Target, CD302 antigen from Colubroidea snakes: MGALSPASYSACFLGGFLLAAALPSLGADACPSIAWIPFEKSCYALLQGSSEVYGMDDARELCQGNASGADIITINSKDENIFIQSNFRSNWHGPEYISLGMFFDTDDDIFKWYDDSKVNFTNWIEEDSNNELLNTCATMHTASGGWKKVSCEHLPLTKILCETTGM

Starting binder, a 67-residue minibinder: MTPAEKKRAAYIKLIQRNYLRFKELFKDRSRATHREIFAFFEDAFNKPGGDIEKARKDIEAFERRLL

Backbone model:
Amino acid sequence: MGALSPASYSACFLGGFLLAAALPSLGADACPSIAWIPFEKSCYALLQGSSEVYGMDDARELCQGNASGADIITINSKDENIFIQSNFRSNWHGPEYISLGMFFDTDDDIFKWYDDSKVNFTNWIEEDSNNELLNTCATMHTASGGWKKVSCEHLPLTKILCETTGM
Amino acid sequence: MTPAEKKRAAYIKLIQRNYLRFKELFKDRSRATHREIFAFFEDAFNKPGGDIEKARKDIEAFERRLL
Repeated sequence: MGALSPASYSACFLGGFLLAAALPSLGADACPSIAWIPFEKSCYALLQGSSEVYGMDDARELCQGNASGADIITINSKDENIFIQSNFRSNWHGPEYISLGMFFDTDDDIFKWYDDSKVNFTNWIEEDSNNELLNTCATMHTASGGWKKVSCEHLPLTKILCETTGM
Repeated sequence: MTPAEKKRAAYIKLIQRNYLRFKELFKDRSRATHREIFAFFEDAFNKPGGDIEKARKDIEAFERRLL
């Protein structure tokens, strides 16, 4: 990157920049492409599933192949949940349910995120649902923002919501 | 929990753990094989009053058939 001309004083300076392309920041300018929408320190995209997406591993690979550091959505705060819900209303317009990157760990008897981050926020529609399943995952009802337990073998995979956390 | 509830919980955990173990052990098999694995464990999971010792034997026999 070059220095600005003296006449413009570069309302910035030295070597500087910038300039920025050398240190991408979070937000709209830091997202991988215009298909990704910024919120706080992350970028989000709703990707079209393909006939080759049959389960969580495939959905995660789709996200990971689409952008550096991307993975299937995790939701770690109420504000993030509201942001996602509002984008389904105003921008993405469906589907009715999307899969979350969450599973029930039968050894530890708790829900976990596939990216190994701690579950510190949940938004279950039915907190006391005892839908014990052979292999339990989670979906979000896009209109309400509420979460519902589902078999990992029957995930909604027509569209995949991906997140990349900071570049 | 009652003794019956504890027994059911143990049975369910046996089925769930072995299903996940089979998915990893046979991860490179065809989609048809994966559907067969799912069907076997889903059937076992939904049995009322599941028998742990019978389930262990059935799982072992199923595993040998797939190997």

The target site is mostly loops, which carry Tyr54, Thr106, Asp107, the stretch from Asn131 to Asn135, Glu153 and His154. Strands contribute Asp109 and Ser151. It is an acidic surface with a hydrophobic side chain, Leu134, that the binder's first and second helices both reach.

All structures and outcomes here are computed rather than measured, with each effect judged by comparing predicted interfaces. Every candidate is made from, and compared with, the best design so far, called the incumbent.

## Candidate 1

What do K23Y in helix 1 and F45Y in helix 2 do?

Result: Predicted binding is much weaker, and no reliable pose emerges. In the incumbent, Lys23 forms a salt bridge with target Glu153, while Phe45 rests against target Glu132, Leu133 and Leu134. Tyrosine removes the charge at one position and adds a hydroxyl at the other, and either could be costly.

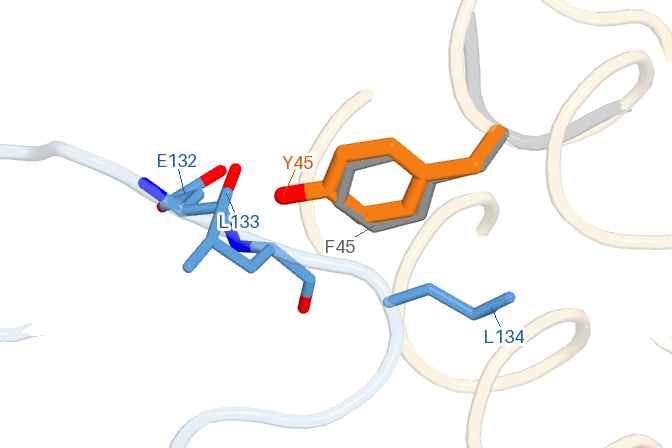
F45Y overlaid on the incumbent's pose near Glu132, Leu133 and Leu134, with the old side chain gray, the new one orange and target residues blue. The close-ups each come from a single predicted structure, whose polar contacts are dashed; the text counts only contacts that most of the models share.

## Candidate 2

How does the binder fare with I12E and K23R, both in helix 1?

Result: Predicted binding is essentially unchanged, so the incumbent stays. Arg23 keeps the salt bridge to target Glu153, suggesting that either positive side chain can serve. Binder position 12 has no consistent target contact before or after.

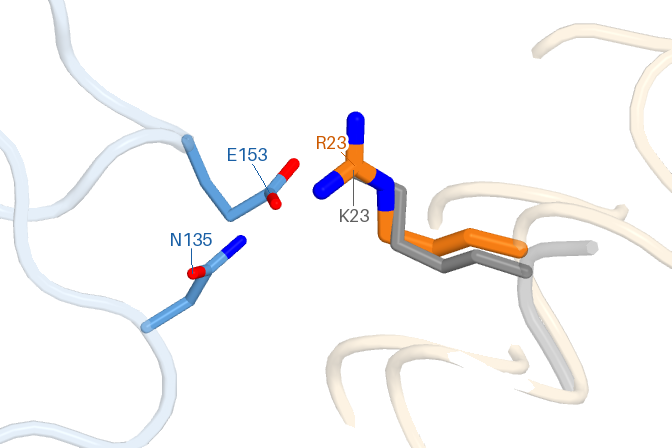
K23R with target Asn135 and Glu153.

## Candidate 3

What follows from R17H in helix 1 and F45P in helix 2?

Result: The pair is predicted to impair binding. Arg17's salt bridge to target Asp107 is lost, and the mostly neutral histidine only grazes Thr106 and Asp107. Pro45, a poor helix former, gives up the target's Leu133 and Leu134 and just brushes Glu132. The binder's Arg8 and Ile12 newly engage Glu132, but apparently cannot compensate.

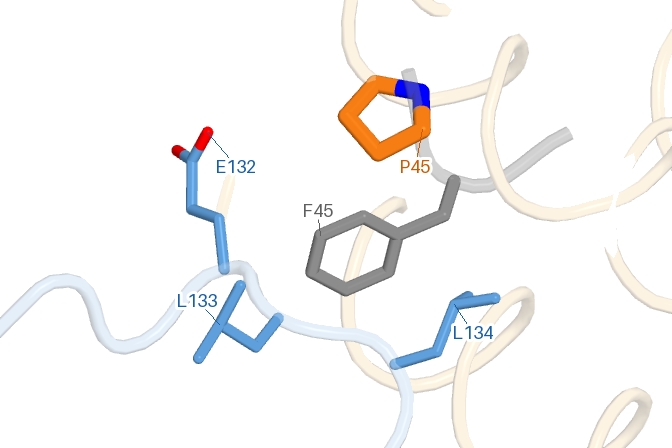
F45P with target Glu132, Leu133 and Leu134.

## Candidate 4

What happens with neighboring glutamates in helix 1, I15E and Q16E?

Result: This is a far poorer predicted binder, with no dependable pose. Ile15 only skims target Leu134, but Gln16 lies against Thr106 and Leu134 and hydrogen-bonds to the Leu133 backbone. Glutamate cannot donate a hydrogen bond as glutamine does, and the acidic site may repel both new charges.

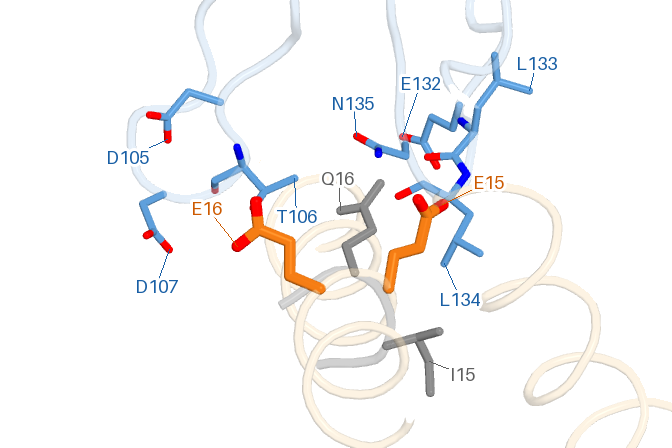
Q16E and I15E overlaid on the incumbent's pose, near target Thr106, Asp107 and Glu132 to Asn135.

## Candidate 5

How does helix 2 take F38R and F45I?

Result: Predicted binding falls sharply, and the complex cannot be placed with confidence. The incumbent's Phe38 sits against target Leu134, Glu153 and His154, and Phe45 also meets Leu134. Both rings disappear together, so a plausible cause is poorer cover of that leucine.

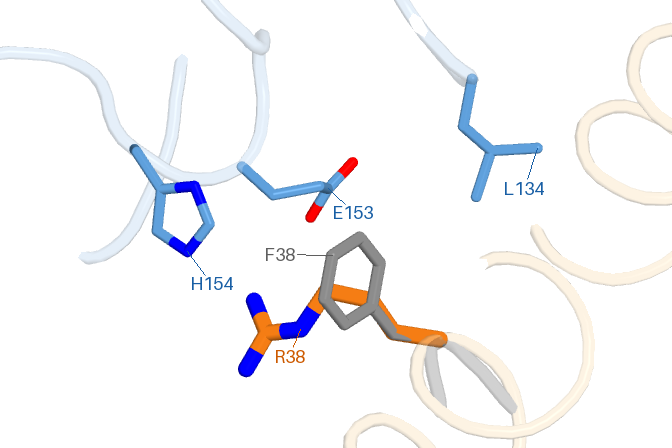
F38R overlaid on the incumbent's pose, with target Leu134, Glu153 and His154.

## Candidate 6

What is the effect of R31T and F41V in helix 2?

Result: They are expected to hurt badly, leaving the pose uncertain. Arg31 normally lies against target Tyr54, and Phe41 against Leu134. Threonine and valine are short, branched and less suited to helices, so they may fail to reach those partners or may loosen the helix.

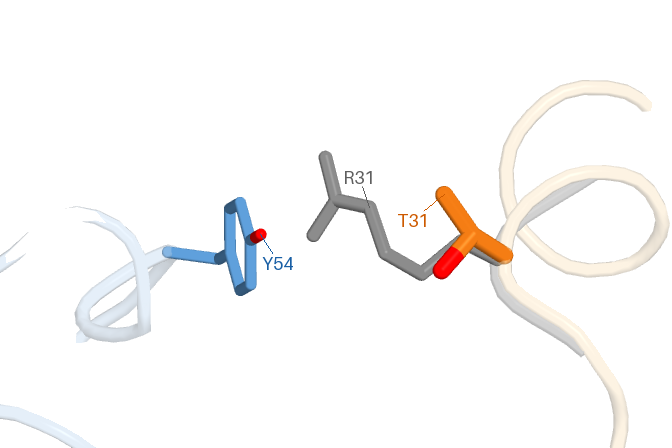
R31T overlaid on the incumbent's pose, with target Tyr54.

## Candidate 7

What comes of Y19F and K23T, a turn apart in helix 1?

Result: Predicted binding is greatly reduced, without a trustworthy pose. Tyr19 contacts target Leu134, Asn135 and Glu153 and hydrogen-bonds to Glu153, which also pairs with the binder's Lys23. Removing the hydroxyl and the positive charge together probably leaves that carboxylate short of partners.

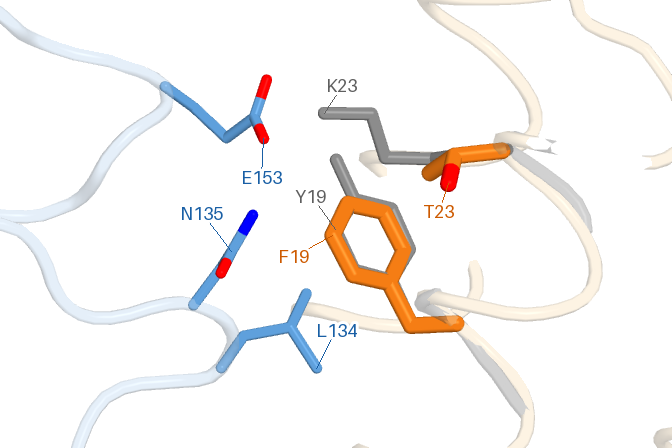
Y19F and K23T overlaid on the incumbent's pose, with target Leu134, Asn135 and Glu153.

## Candidate 8

What do H34L and F45K in helix 2 bring?

Result: Predicted binding is stronger, and this candidate becomes the incumbent. Lys45 keeps the contacts with target Glu132, Leu133 and Leu134; its flexible chain and charged tip may suit a spot both hydrophobic and acidic. Binder position 34 stays clear of the target, though it could matter through the fold, so neither mutation earns sole credit.

Elsewhere on the binder, Arg8 gains a salt bridge to target Glu132, Ile12 settles against that glutamate, and Gln16 adds a hydrogen bond to the Asn131 backbone.

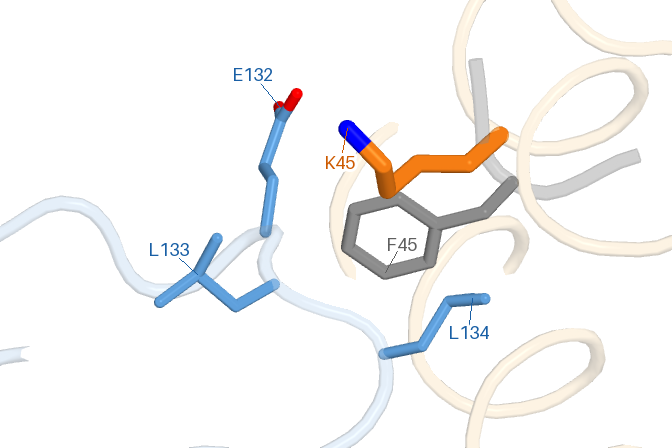
F45K with target Glu132, Leu133 and Leu134.

## Candidate 9

How do L14F and L25K in helix 1 affect the design?

Result: Predicted binding is improved, and both mutations join H34L and F45K in a new incumbent. Neither position makes lasting contact with the target, before or after. The binder's Lys45 gains a hydrogen bond to the target's Glu132 backbone and lets go of Leu133. The benefit may be indirect, but the contacts do not settle its cause.

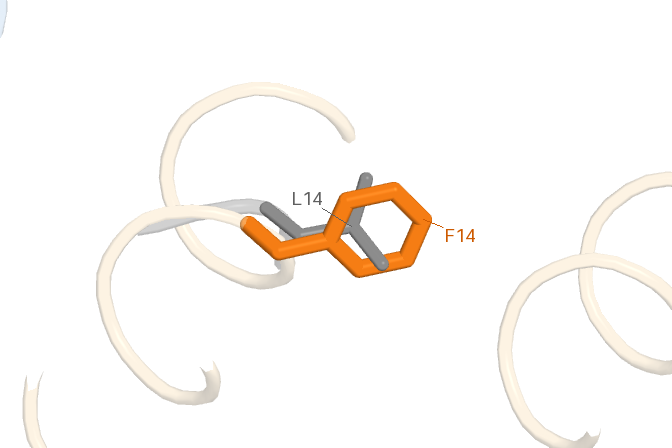
L14F, with no target residue close enough to draw.

## Candidate 10

What about A32E in helix 2 and D51N in a binder loop?

Result: The pair leaves predicted binding about the same and is not kept. Neither the old nor the new side chains engage the target consistently, which may be why these charge changes are tolerated.

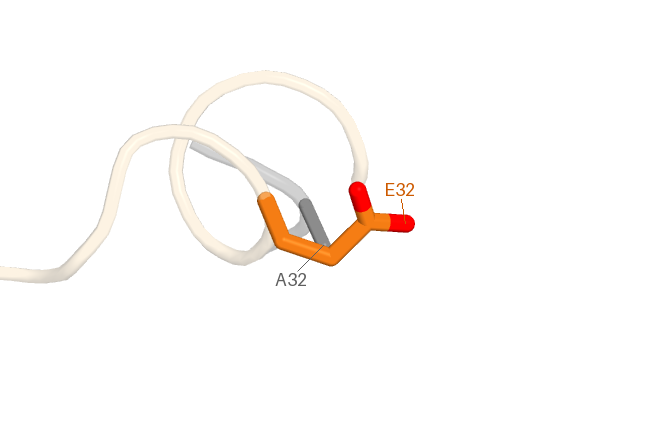
A32E, with no target residue in range.

## Candidate 11

What changes with Q16K in helix 1 and D43E in helix 2?

Result: Predicted binding is weaker. Lys16 retains the contacts with target Thr106 and Leu134 and the hydrogen bond to the Asn131 backbone, but loses the one to the Leu133 backbone. It newly touches target Glu132, and the binder's Lys13 leans on Thr106, without a net benefit. Binder position 43 remains off the interface.

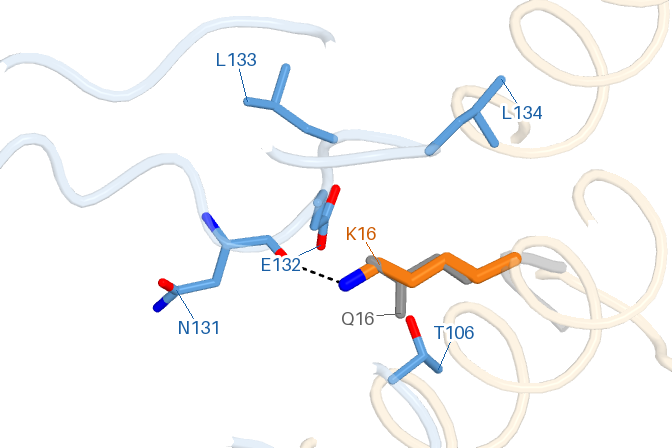
Q16K with target Thr106 and Asn131 to Leu134.

## Candidate 12

How does Q16K behave alongside K57E in helix 3?

Result: This too is a poorer predicted binder. Lys16 still meets target Thr106 and Leu134, but hydrogen-bonds to neither the Asn131 nor the Leu133 backbone. The binder's Lys13 again picks up Thr106, and position 57 has no regular contact. Q16K is the likely common cause, suggesting that glutamine's amide fits this loop better than a positive charge.

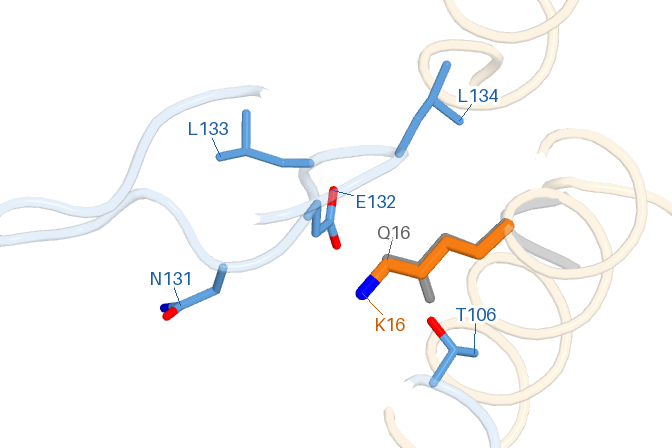
Q16K in this candidate, with target Thr106 and Asn131 to Leu134.

## Candidate 13

What do adjacent tyrosines, F41Y and E42Y, do in helix 2?

Result: They are predicted to impair binding severely, and no convincing pose is found. Phe41 rests on target Leu134, which Glu42 only grazes. A hydroxyl at position 41 may be unwelcome against leucine, or a ring at 42 may crowd the interface.

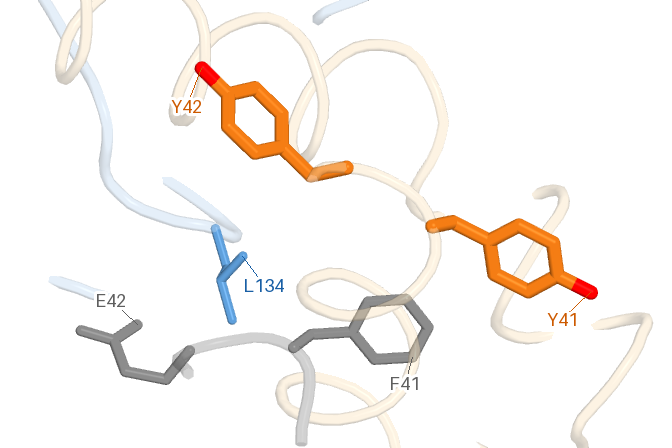
F41Y and E42Y overlaid on the incumbent's pose, with target Leu134.

## Candidate 14

What is the outcome of M1Q and K27R, both in binder loops?

Result: Predicted binding hardly moves, and the incumbent stands. Neither position holds a contact with the target. The binder's Gln16 loses its hydrogen bond to the target's Asn131 backbone, hinting that this bond is dispensable.

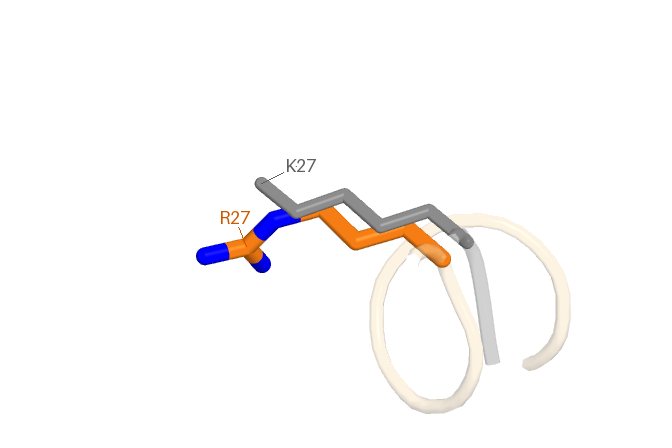
K27R, with no target residue near enough to show.

## Candidate 15

How does the design respond to R8M in helix 1 and R31A in helix 2?

Result: Predicted binding is far weaker. The pose shifts, Arg8's salt bridge to target Glu132 is gone, and so is Arg31's contact with Tyr54. Neither replacement finds a stable partner. These long, charged side chains may help fix the binder's orientation, though their roles cannot be separated.

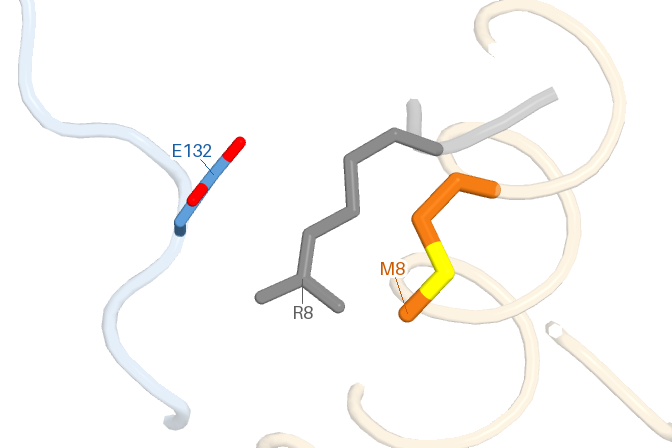
R8M with target Glu132.

## Candidate 16

What do T33V and D43Y in helix 2 contribute?

Result: This candidate is neither a better nor a poorer predicted binder, and it is set aside. Both positions stay out of steady contact with the target, so the added hydrophobic surface probably has nothing there to cover.

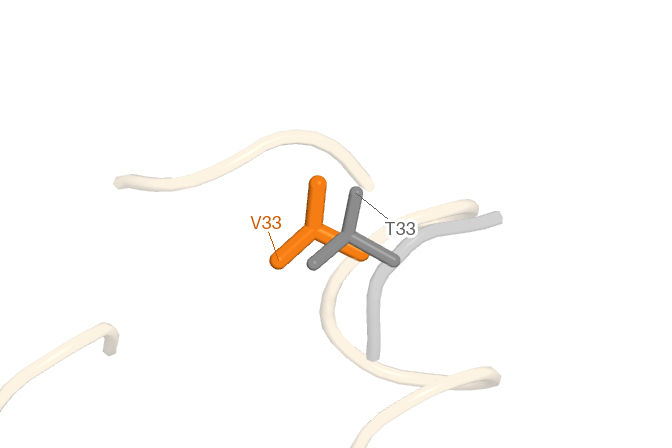
T33V, with no target residue close enough to appear.

## Candidate 17

What results from Y19W and L20A in helix 1?

Result: The mutations are expected to hurt greatly, and the pose becomes unreliable. Tyr19 fits against target Leu134, Asn135 and Glu153, with Leu20 also on Asn135. Tryptophan is bulkier and lacks the hydroxyl suited to bonding with Glu153, while alanine may be too small to reach Asn135.

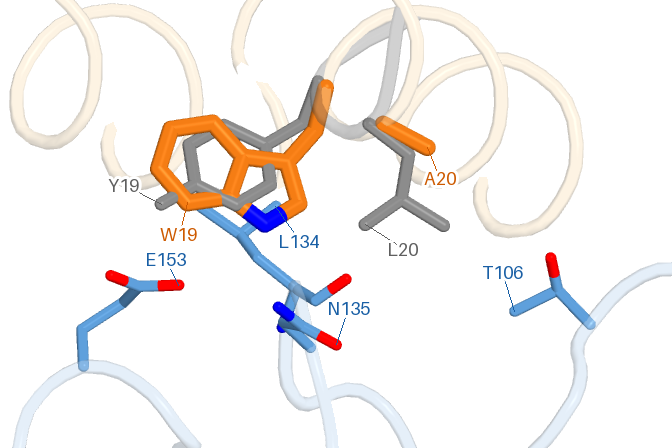
Y19W and L20A overlaid on the incumbent's pose, with target Thr106, Leu134, Asn135 and Glu153.

## Candidate 18

How do Y19L in helix 1 and K45R in helix 2 work out?

Result: Predicted binding drops steeply, with no credible pose. Leucine cannot replace Tyr19's hydrogen bond to target Glu153. Arginine keeps Lys45's charge, but its broader tip may fit differently against target Glu132 and Leu134. Every Tyr19 replacement has fared badly, which casts suspicion on Y19L, although none came alone.

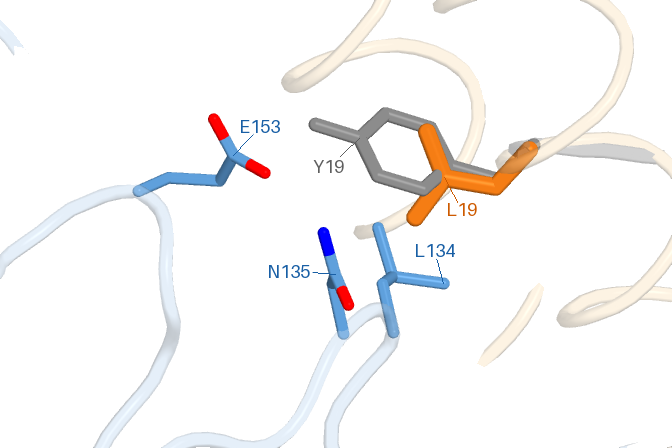
Y19L overlaid on the incumbent's pose, with target Leu134, Asn135 and Glu153.

## Candidate 19

What happens with L20Y in helix 1 and E42L in helix 2?

Result: The candidate is a much poorer predicted binder. Tyr20 keeps the contact with target Asn135, adds a hydrogen bond to it and reaches Thr106. Leu42 only brushes target Leu134, as the glutamate did. The contacts do not explain the loss, a reminder that extra interactions need not improve a design.

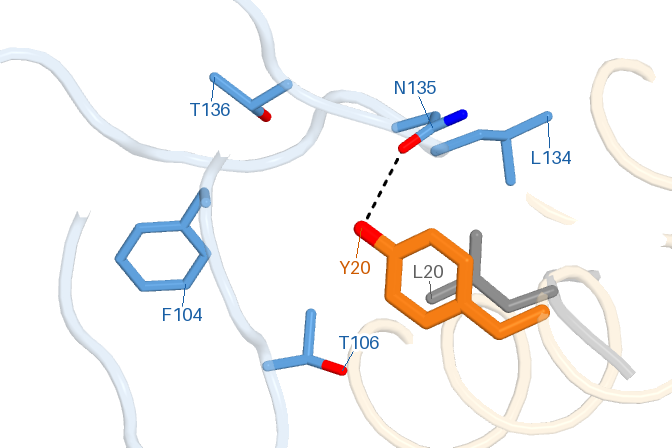
L20Y with target Phe104, Thr106, Leu134, Asn135 and Thr136.

## The final design

The best design overall is candidate 9, carrying L14F, L25K, H34L and F45K. Its interface is modelled with confidence, and its predicted binding is far stronger than that of the starting binder.

Final sequence: MTPAEKKRAAYIKFIQRNYLRFKEKFKDRSRATLREIFAFFEDAKNKPGGDIEKARKDIEAFERRLL

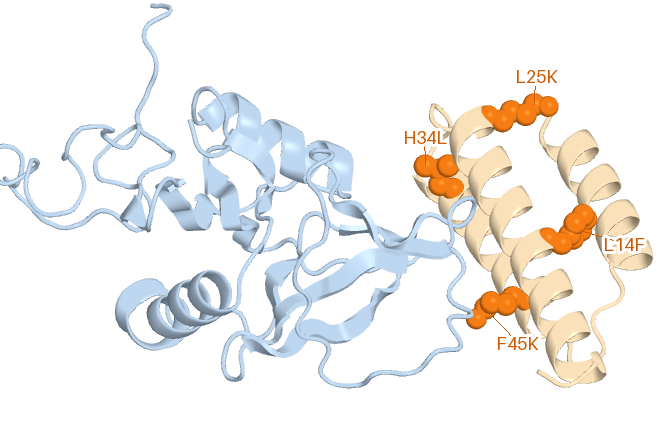
The final complex, with the target pale blue, the binder pale orange and side chains that differ from the start as orange spheres.

## What this target wants

The predictions favor hydrophobic cover for target Leu134, supplied by the binder's Phe38, Phe41 and Tyr19. Around it, they favor positive binder side chains facing target acids: Arg8 at Glu132, Lys13 at Asp109, Arg17 at Asp107, and lysine or arginine at position 23 for Glu153.

Particular shapes also seem to matter. On the binder, the predictions prefer tyrosine at 19 to hydrogen-bond with target Glu153, glutamine at 16 for the Leu133 backbone, leucine at 20 against Asn135, arginine at 31 against Tyr54, and lysine at 45 beside Glu132 and Leu134.

They argue against acids at binder positions 15 and 16, lysine at 16, removing the positive charges that face the target, and replacing the aromatic residues at 19, 38 and 41. Because mutations came in pairs, these preferences are inferences. Binder positions away from the interface are generally more forgiving, and changes there can still improve predicted binding.